Mutating a nanobody against a thioredoxin domain-containing protein

The target was a thioredoxin domain-containing protein from Betaproteobacteria.

Target sequence: MSRRQSLLWLAAGAAGLLSGCDRLSPGGQPATPSFKGIDITGADYARGFSLTDFNGQTRTLADFQGRVVMLYFGFVQCPDVCPTALTRAAAVMERLGPRAGDLQVVFVTVDPERDTPELLREYMAAFHPSFLALTGNAEQIAQTAKDFRAFYKKVPTGSSYTMDHTALSYLFDRQGRIRVALRHEQTADDYTADVLALLDAPVP

Starting nanobody, numbered sequentially along the chain: QVQLQESGGGLVQAGGSLRLSCAASGSITGVLLSTWYRQAPGKQREWVATMLRRGKLIYASSVEGRFTLSRDNAKNTVYLQMNSLKPEDTAVYYCNLIDLEDSYWGQGTQVTVSS

This is the structural model for those sequences.
């Protein structure tokens, strides 16, 4: 290998590294965004869904292109975590103000037998008029949860049952790519910060 | 912060009635959901009934037709009217109100239905 070929490789490598490092600090370069939630950018799971909304329409992430999507698995009869998660999502909508239209909240039922489309419509509307719920048959819900590595299980209560389930909120960016998993214990401020970070991110 | 005080529990014979009250320390006009839960000893907490923000009422199948939710905004109080009580209704009953700020819980009131 000639010294000129080595210099060309180093120059191309350096230019590529400098371009790839333009987000790094220090020296006034833009800081790499950090999330309040768990950064799962590039995960090989939680990549999408194809389910039916409470109006009978099949929905995928393509329907929400240009908006950040916040997805949560739950059910109407959930004793605490689901209404808390949805109230927090409503608080995020309020904090976004004029940018609220750039966020789509999506609720996926893990209890399709009891969560009818009519019930889901009424339940979502109690929190915010833009909130959407998705359902499907038991096999579709199981496959979607598996693709998200989300857990759910029926637990008897005596006269009926409840569901144990994963309580994460998943954020997809405006191009429908999985980016963040937010934990139930995080605040509406944390949620809002991550949504804004995704809304303000440059289009790759 | 809103504080909730539950009342109206007690001992009643099967077939009897009780009215539970959940009195809030402040206005409930901003409440998104008003919910009653119950928990029998050694069992998980069970959802009973919810009033949605626009007044839609939803009930667990085990209580539908026997229990009735209502709300009095002037008194800042949510009610659960329980009719045709069964021994299976024996539990501590909890009131939960949720607004955009927080989730508020009462201390619970004991309902005991003797056969």
């Amino acid at each position: 290998m000639s010294r000129r070929q080595s210099l060309l490789w180093l120059a191309a490598g350096a230019a590529g590294l400098l371009s790839g490092c333009d987000r790094l600090s220090p020296g006034g370069q833009p800081a790499t965004p950090s999330f309040k939630g768990i950064d799962i950018t590039g995960a090989d799971y939680a990549r999408g869904f194809s389910l039916t909304d409470f109006n009978g329409q099949t929905r995928t992430l393509a329907d929400f292109q240009g908006r950040v999507v916040m997805l949560y698995f739950g059910f109407v009869q959930c004793p605490d975590v689901c209404p808390t998660a949805l109230t927090r999502a409503a608080a995020v909508m309020e904090r976004l103000g004029p940018r609220a239209g750039d966020l789509q909240v999506v609720f996926v039922t893990v209890d399709p037998e009891r969560d009818t489309p009519e019930l889901l419509r009424e339940y979502m509307a109690a929190f915010h008029p833009s909130f959407l719920a998705l359902t499907g048959n038991a096999e579709q819900i199981a496959q979607t949860a598996k693709d998200f590595r989300a857990f759910y299980k029926k637990v008897p209560t005596g006269s009926s049952y409840t569901m144990d389930h994963t309580a994460l909120s998943y954020l997809f960016d405006r191009q429908g790519r999985i980016r963040v998993a937010l934990r139930h214990e995080q605040t509406a401020d944390d949620y809002t910060a991550d949504v804004l970070a995704l809304l303000d991110a440059p289009v790759p | 912060q809103v504080q909730l005080q539950e009342s109206g529990g007690g001992l009643v014979q099967a077939g009897g009635s009780l009215r539970l009250s959940c009195a809030a320390s402040g206005s409930i006009t901003g409440v998104l959901l008003s919910t009653w839960y119950r928990q029998a000893p050694g069992k998980q907490r069970e959802w009973v009934a919810t009033m949605l923000r626009r007044g839609k009422l939803i009930y667990a199948s085990s209580v539908e037709g026997r229990f009735t939710l209502s709300r009095d905004n002037a008194k800042n109080t949510v009610y659960l009217q329980m009719n045709s009580l069964k021994p299976e209704d024996t539990a501590v009953y909890y009131c939960n109100l949720i607004d955009l700020e927080d989730s508020y819980w009462g201390q619970g009131t004991q309902v005991t239905v003797s056969s």

Every structure and every change in binding described here was predicted by computer, and none was measured.

The first mutant combined Leu33Phe in CDR1 with Arg54Ser in CDR2. Leu33 had rested against the target's Phe127, while Arg54 had only grazed its Ala125. Computed binding went down sharply, so the starting nanobody remained the current lead. Phe33 reached target Tyr123, Ala126 and Phe127, but Ser54 made no lasting contact and the binder's Leu52 came away from Tyr123. The rigid ring may have displaced its neighbour, although either mutation could have caused the drop.

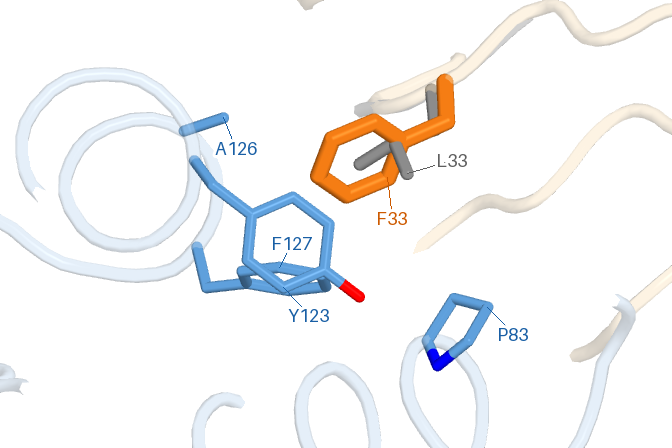
Leu33Phe, with the old side chain in gray, the new one in orange, and target residues Pro83, Tyr123, Ala126 and Phe127 in blue. Dashes in these pictures mark polar contacts in a single prediction; the discussion ignores those that don't recur across predictions.

Gly30Ser changed a CDR1 residue that had no stable contact with the target. Computed binding was essentially unchanged, and the mutation was not kept. Serine stayed clear of the target too, which probably explains the result. Elsewhere, the binder's Glu46 gained a hydrogen bond to target Thr157, with no evident benefit.

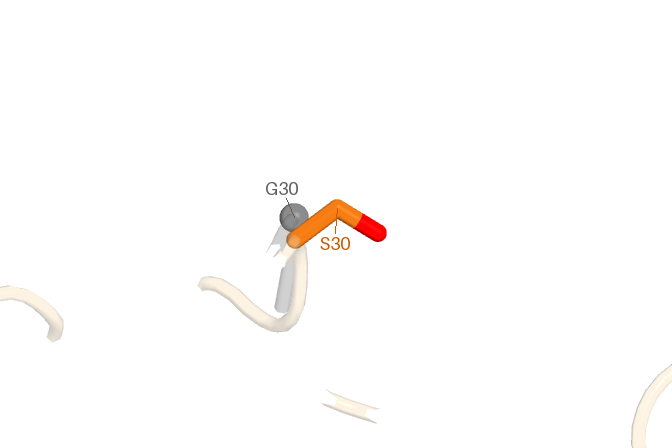
Gly30Ser, with no target residue near enough to be drawn.

Next came Leu52Met in CDR2 with Asp99Val in CDR3. Leu52 had packed against Glu122, Tyr123 and Ala126 on a target helix, and Asp99 had brushed target Thr87. Computed binding went up, and this mutant became the current lead. Met52 held on to Glu122 and Tyr123, while Val99 remained marginal. Around them, the binder's Leu32 gained contact with target Phe127, its Leu33 met Tyr123, and its Arg54 formed a salt bridge with Glu122. Flexible, unbranched methionine may have let both CDR1 and CDR2 settle against the helix, though removing the charge at position 99 could also have helped.

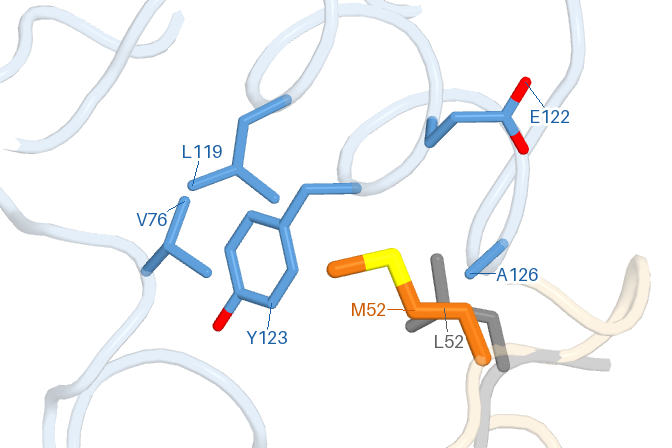
Leu52Met beside target residues Val76, Leu119, Glu122, Tyr123 and Ala126.

Leu32Thr in CDR1 was paired with Ile58Tyr in CDR2. Leu32 had touched the target's Phe127, and Ile58 its Leu119. The pair lowered computed binding and was set aside. Thr32 contacted target Ala126 and Phe127, and Tyr58 spanned Leu119 and Glu122, but the binder's Arg54 and Leu100 lost their contacts with target Ala125 and Ala91, respectively. Each mutation brought a hydroxyl group to a hydrophobic contact, where shedding water without finding a hydrogen-bond partner may have been costly.

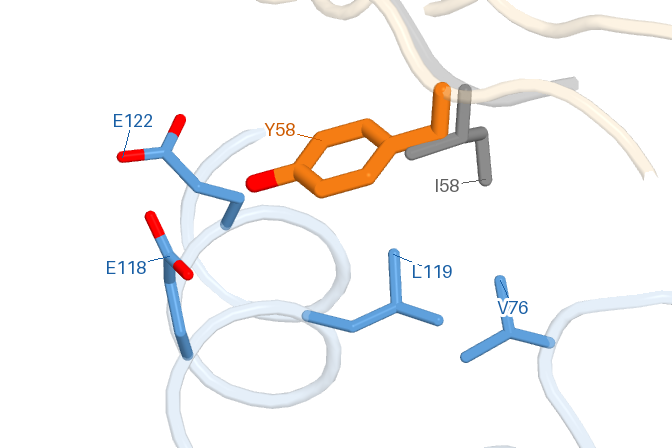
Ile58Tyr with target residues Val76, Glu118, Leu119 and Glu122.

Another mutant carried Lys56Asn in CDR2 and Glu101Tyr in CDR3. Lys56 had lain against target Glu122, while Glu101 had touched target Ala91 and formed a salt bridge with Arg95. There was a large fall in computed binding, and the current lead stood. Asn56 hydrogen-bonded to Glu122 and Tyr101 to target Glu94, but the Arg95 bridge disappeared, as did the one from the binder's Arg54 to Glu122. The binder's Leu32 and Leu33 also parted from target Phe127 and Tyr123, respectively. The new hydrogen bonds apparently could not offset this wider loosening.

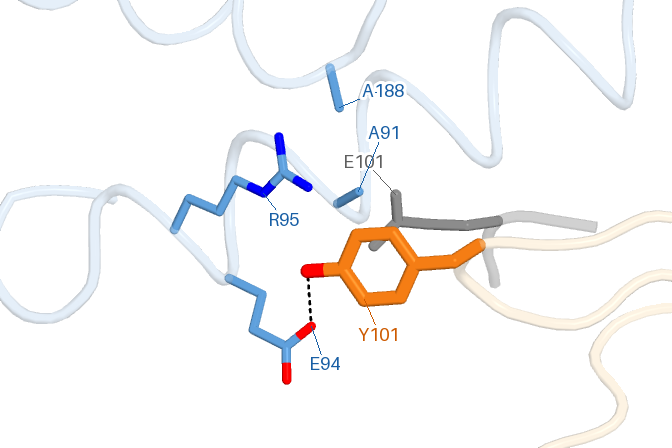
Glu101Tyr near target residues Ala91, Glu94, Arg95 and Ala188.

Leu100Pro and Ser103Arg both altered CDR3. Leu100 had covered the target's Ala90 and Ala91, whereas Ser103 had scarcely reached its Asp80. Computed binding went down, and neither mutation was retained. Arg103 made a salt bridge with Asp80 and a hydrogen bond to target Thr84, but Pro100 had no persistent contact, and the binder's Arg53 lost its hydrogen bond to the backbone of target Ala126. Proline is short and restricts loop shape, so the lost packing may have outweighed the new polar contacts.

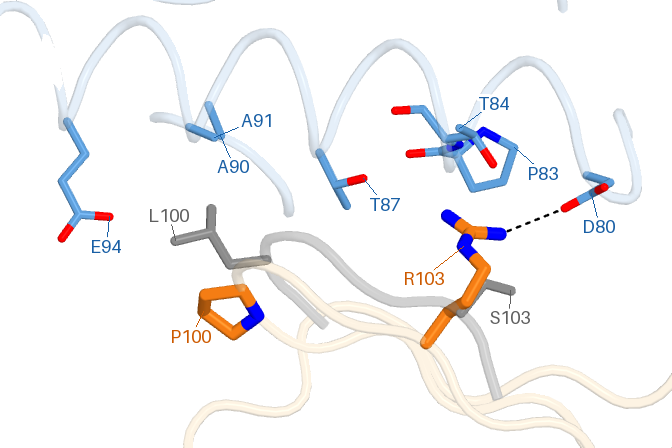
Ser103Arg and Leu100Pro with target residues including Asp80, Thr84, Ala90 and Ala91.

Leu33Phe was then tried alongside Met52Phe. In the current lead, Leu33 lay against target Tyr123 and Phe127, and Met52 against Glu122 and Tyr123. This combination reduced computed binding and was dropped. Both rings preserved those contacts, with Phe33 adding target Ala126 and Phe52 adding Leu119. However, the binder's Arg54 left target Ala125 and its Leu100 left Ala91, suggesting that the added bulk shifted the fit elsewhere.

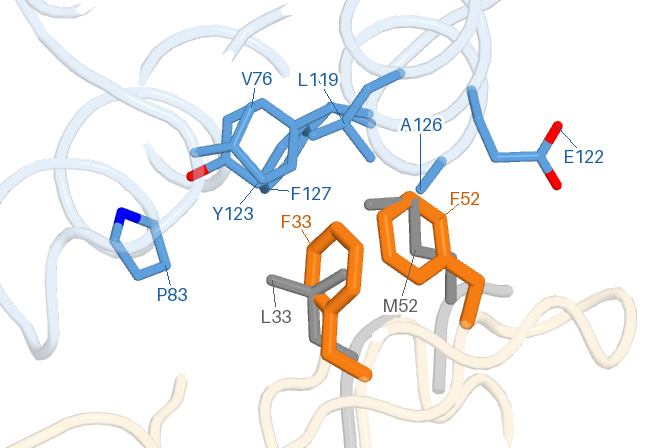
Leu33Phe and Met52Phe with target residues including Leu119, Glu122, Tyr123, Ala126 and Phe127.

The following mutant joined Arg53Ser in CDR2 to Glu101Tyr. Arg53 had leaned on target Ala126 and hydrogen-bonded to its backbone, and Glu101 had engaged target Ala91 and Arg95. Computed binding declined, leaving the current lead in place. Ser53 hardly reached Ala126, Tyr101 again exchanged the Arg95 salt bridge for a hydrogen bond to target Glu94, and the binder's Leu33 lost target Tyr123. Serine was probably too short to replace arginine, though its effect was not separated from the tyrosine's.

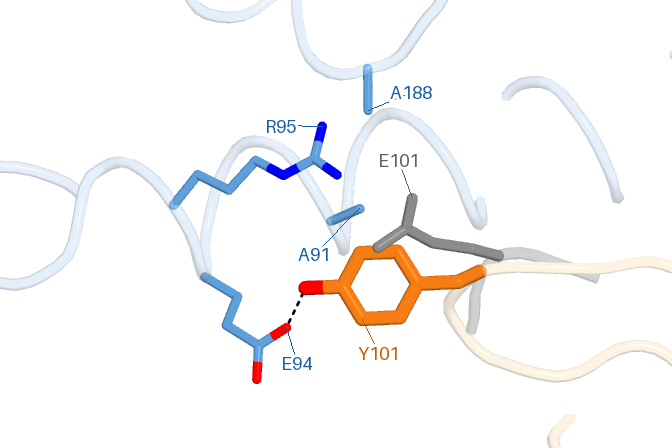
Glu101Tyr shown with the target's Ala91, Glu94, Arg95 and Ala188.

Ile98Met and Val99Tyr changed adjacent CDR3 residues. Ile98 had contacted target Pro83, and Val99 had only skimmed Thr87. Computed binding stayed about level, so the pair was not adopted. Met98 reached both Pro83 and Thr87, while Tyr99 remained peripheral despite its size. The binder's Leu32, Arg53 and Glu101 each gave up an interaction, and the gains and losses may have cancelled.

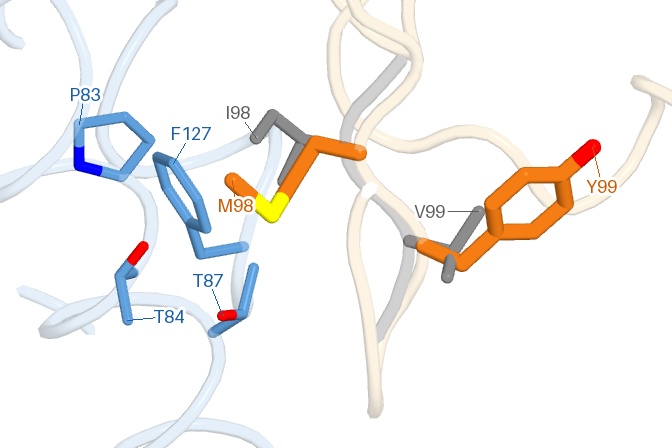
Ile98Met and Val99Tyr beside target residues Pro83, Thr84, Thr87 and Phe127.

In CDR2, Met52Val was combined with Arg53Phe. Met52 had sat against target Glu122 and Tyr123, and Arg53 had bonded to the backbone of Ala126. Computed binding dropped steeply, and the mutant was discarded. No reliable bound arrangement was predicted, so there were no new contacts to interpret. On chemical grounds, valine may have lacked methionine's reach, and a phenylalanine side chain could not have supplied arginine's hydrogen bond.

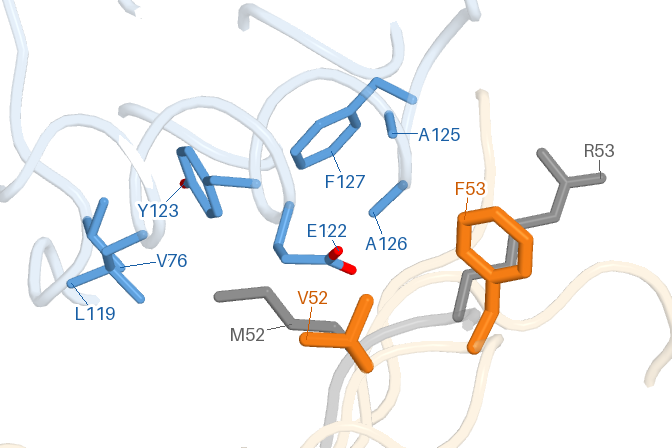
Met52Val and Arg53Phe laid onto the current lead's pose, with target residues including Glu122, Tyr123, Ala125 and Ala126.

Met52Val was also tested with Leu32Pro, replacing the methionine at target Glu122 and Tyr123 and the leucine at target Phe127. Computed binding went far down, and the current lead was unchanged. Again the nanobody could not be placed with confidence. Proline may have distorted CDR1, but the valine shared with the previous mutant was also a suspect, since its short, branched side chain might fit poorly against the helix.

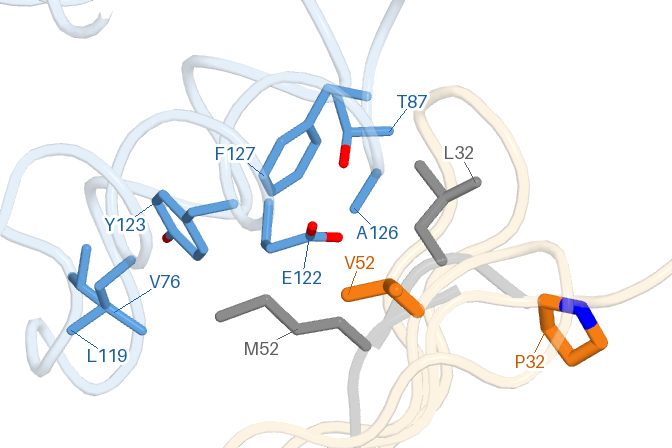
Met52Val and Leu32Pro with target residues including Thr87, Glu122, Tyr123 and Phe127.

Leu33Met was made alone, at the residue facing target Tyr123 and Phe127. It brought computed binding down and was not carried forward. Met33 touched the same aromatic residues, while the binder's Ile98 gained target Thr87 and its Arg54 lost Ala125. These contacts did not clearly explain the decline.

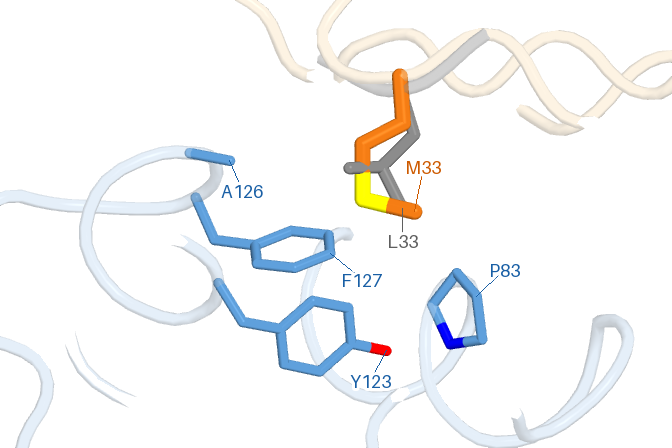
Leu33Met next to target residues Pro83, Tyr123, Ala126 and Phe127.

Ile58Phe, also made alone, replaced a CDR2 side chain that had touched only target Leu119. Computed binding rose, making this mutant the current lead. Phe58 kept Leu119 and extended to target Glu118 and Glu122. The binder's Leu33 also gained target Ala126, its Tyr37 hydrogen-bonded to the backbone of target Cys78, and its Lys43 met target Thr157. The broad nonpolar ring probably covered the leucine and the glutamates' carbon chains more fully. In hindsight, the earlier decline with Tyr58 may have come from its hydroxyl or from the accompanying Leu32Thr.

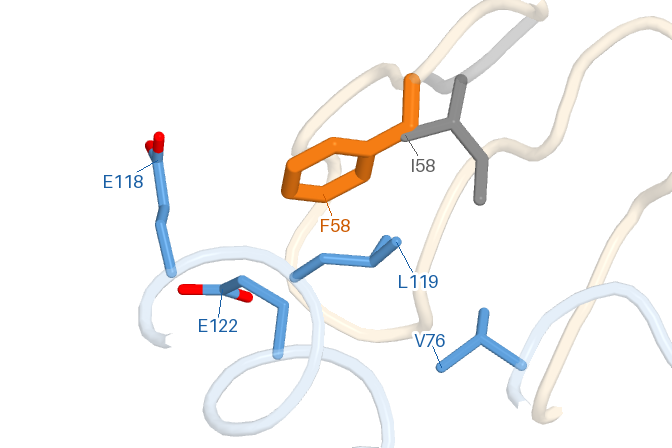
Ile58Phe beside target residues Val76, Glu118, Leu119 and Glu122.

On this background, Leu33Met was paired with Met52Phe. Leu33 had contacted target Tyr123, Ala126 and Phe127, and Met52 had contacted Glu122 and Tyr123. Computed binding held roughly steady, and the current lead was retained. Met33 gave up Ala126, Phe52 added target Leu119, and the binder's Glu101 disengaged from target Ala91 and Arg95. Both mutations had appeared in mutants with lower computed binding, so their effects seemed to depend on the surrounding residues.

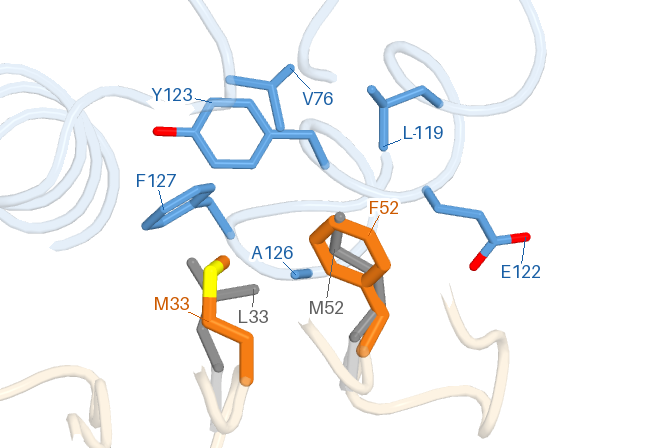
Met52Phe and Leu33Met with target residues including Leu119, Glu122, Tyr123 and Phe127.

Ile98Leu and Asp102Gly were introduced together in CDR3. Ile98 had rested on target Pro83, and Asp102 had no consistent partner. Computed binding went up, and both mutations entered the current lead. Leu98 contacted target Pro83, Thr87 and Phe127, while Gly102 stayed off the surface. Leucine's different branching may have filled this patch better, although glycine could have contributed by freeing the loop or removing a charge. The binder's Leu33 lost target Ala126 and its Glu101 lost Ala91 and Arg95, so the Arg95 salt bridge appeared dispensable.

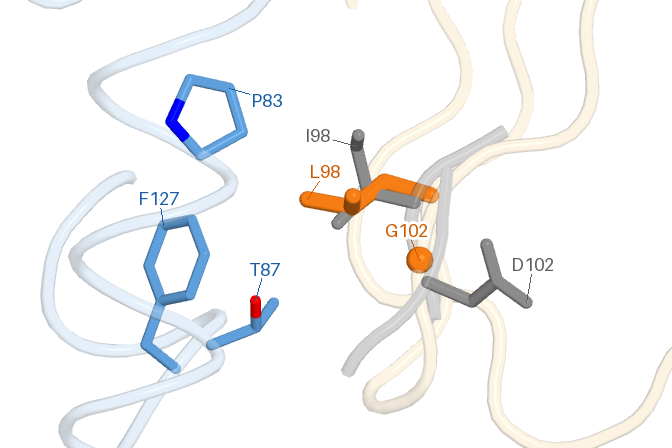
Ile98Leu and Asp102Gly with target residues Pro83, Thr87 and Phe127.

Arg53Ser was next combined with Phe58Thr. Arg53 had hydrogen-bonded to the backbone of target Ala126, and Phe58 had covered Glu118, Leu119 and Glu122. Computed binding fell a long way, and neither mutation was kept. Ser53 touched Ala126 without the hydrogen bond, and Thr58 reached only Leu119. The binder's framework residues Arg38 and Lys43 also lost contact with the target loop from Thr157 to Ser159. Shortening both side chains probably removed enough support along the helix to shift the nanobody.

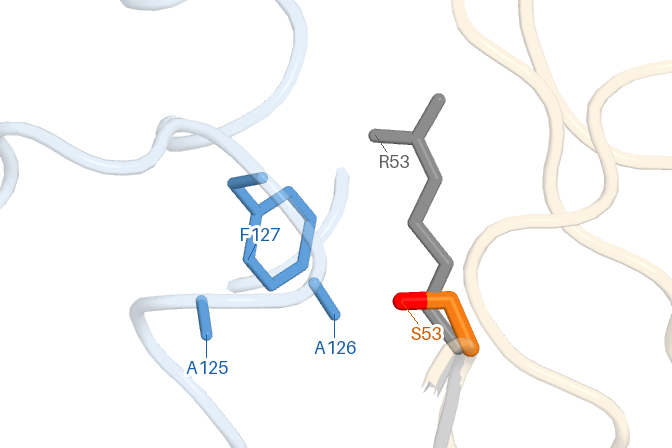
Arg53Ser near target residues Ala125, Ala126 and Phe127.

The best design overall carried Leu52Met, Ile58Phe, Ile98Leu, Asp99Val and Asp102Gly. Its computed binding was far above that of the starting nanobody, and its interface was predicted with confidence.

Final sequence: QVQLQESGGGLVQAGGSLRLSCAASGSITGVLLSTWYRQAPGKQREWVATMMRRGKLFYASSVEGRFTLSRDNAKNTVYLQMNSLKPEDTAVYYCNLLVLEGSYWGQGTQVTVSS

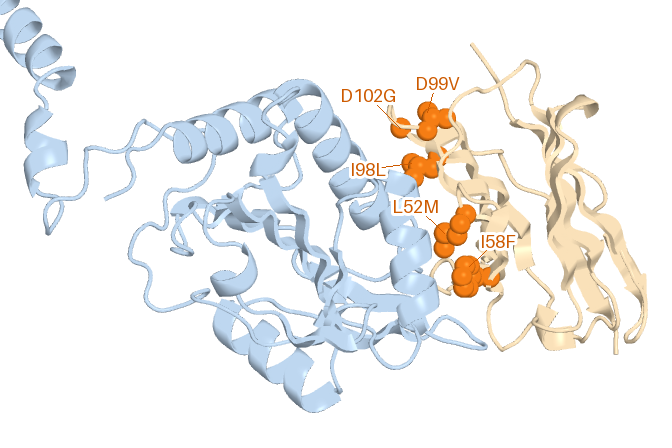
The whole final complex, with the target in pale blue, the binder in pale orange and the side chains that differ from the start as orange spheres.

Against this target, the predictions favored close nonpolar packing along the helix from Glu118 to Phe127. On the binder, that meant leucines at 32 and 33, methionine at 52 and phenylalanine at 58, the only mutation shown to raise computed binding by itself. Long basic side chains completed this surface, with the binder's Arg53 bonding to the backbone of target Ala126, and its Arg54 and Lys56 pairing with target Glu122 and Glu118, respectively. In CDR3, the favored design placed Leu98 against target Pro83, Thr87 and Phe127, and Leu100 against Thr87. The framework residues Tyr37, Arg38, Lys43, Gln44, Glu46, Trp47 and Trp105 met the target around Gln77 and Pro79 and from Val155 to Thr162, but were never varied.

The predictions disfavored mutants with valine at binder position 52, threonine at 58, phenylalanine at 33, proline at 32 or 100, tyrosine at 101, or a replacement for Arg53 or Lys56, although each of these was tested only with another mutation. Extra bulk or a new polar contact tended not to help when existing interactions were lost, and the favored side chains extended the packing while keeping CDR2 seated on the helix.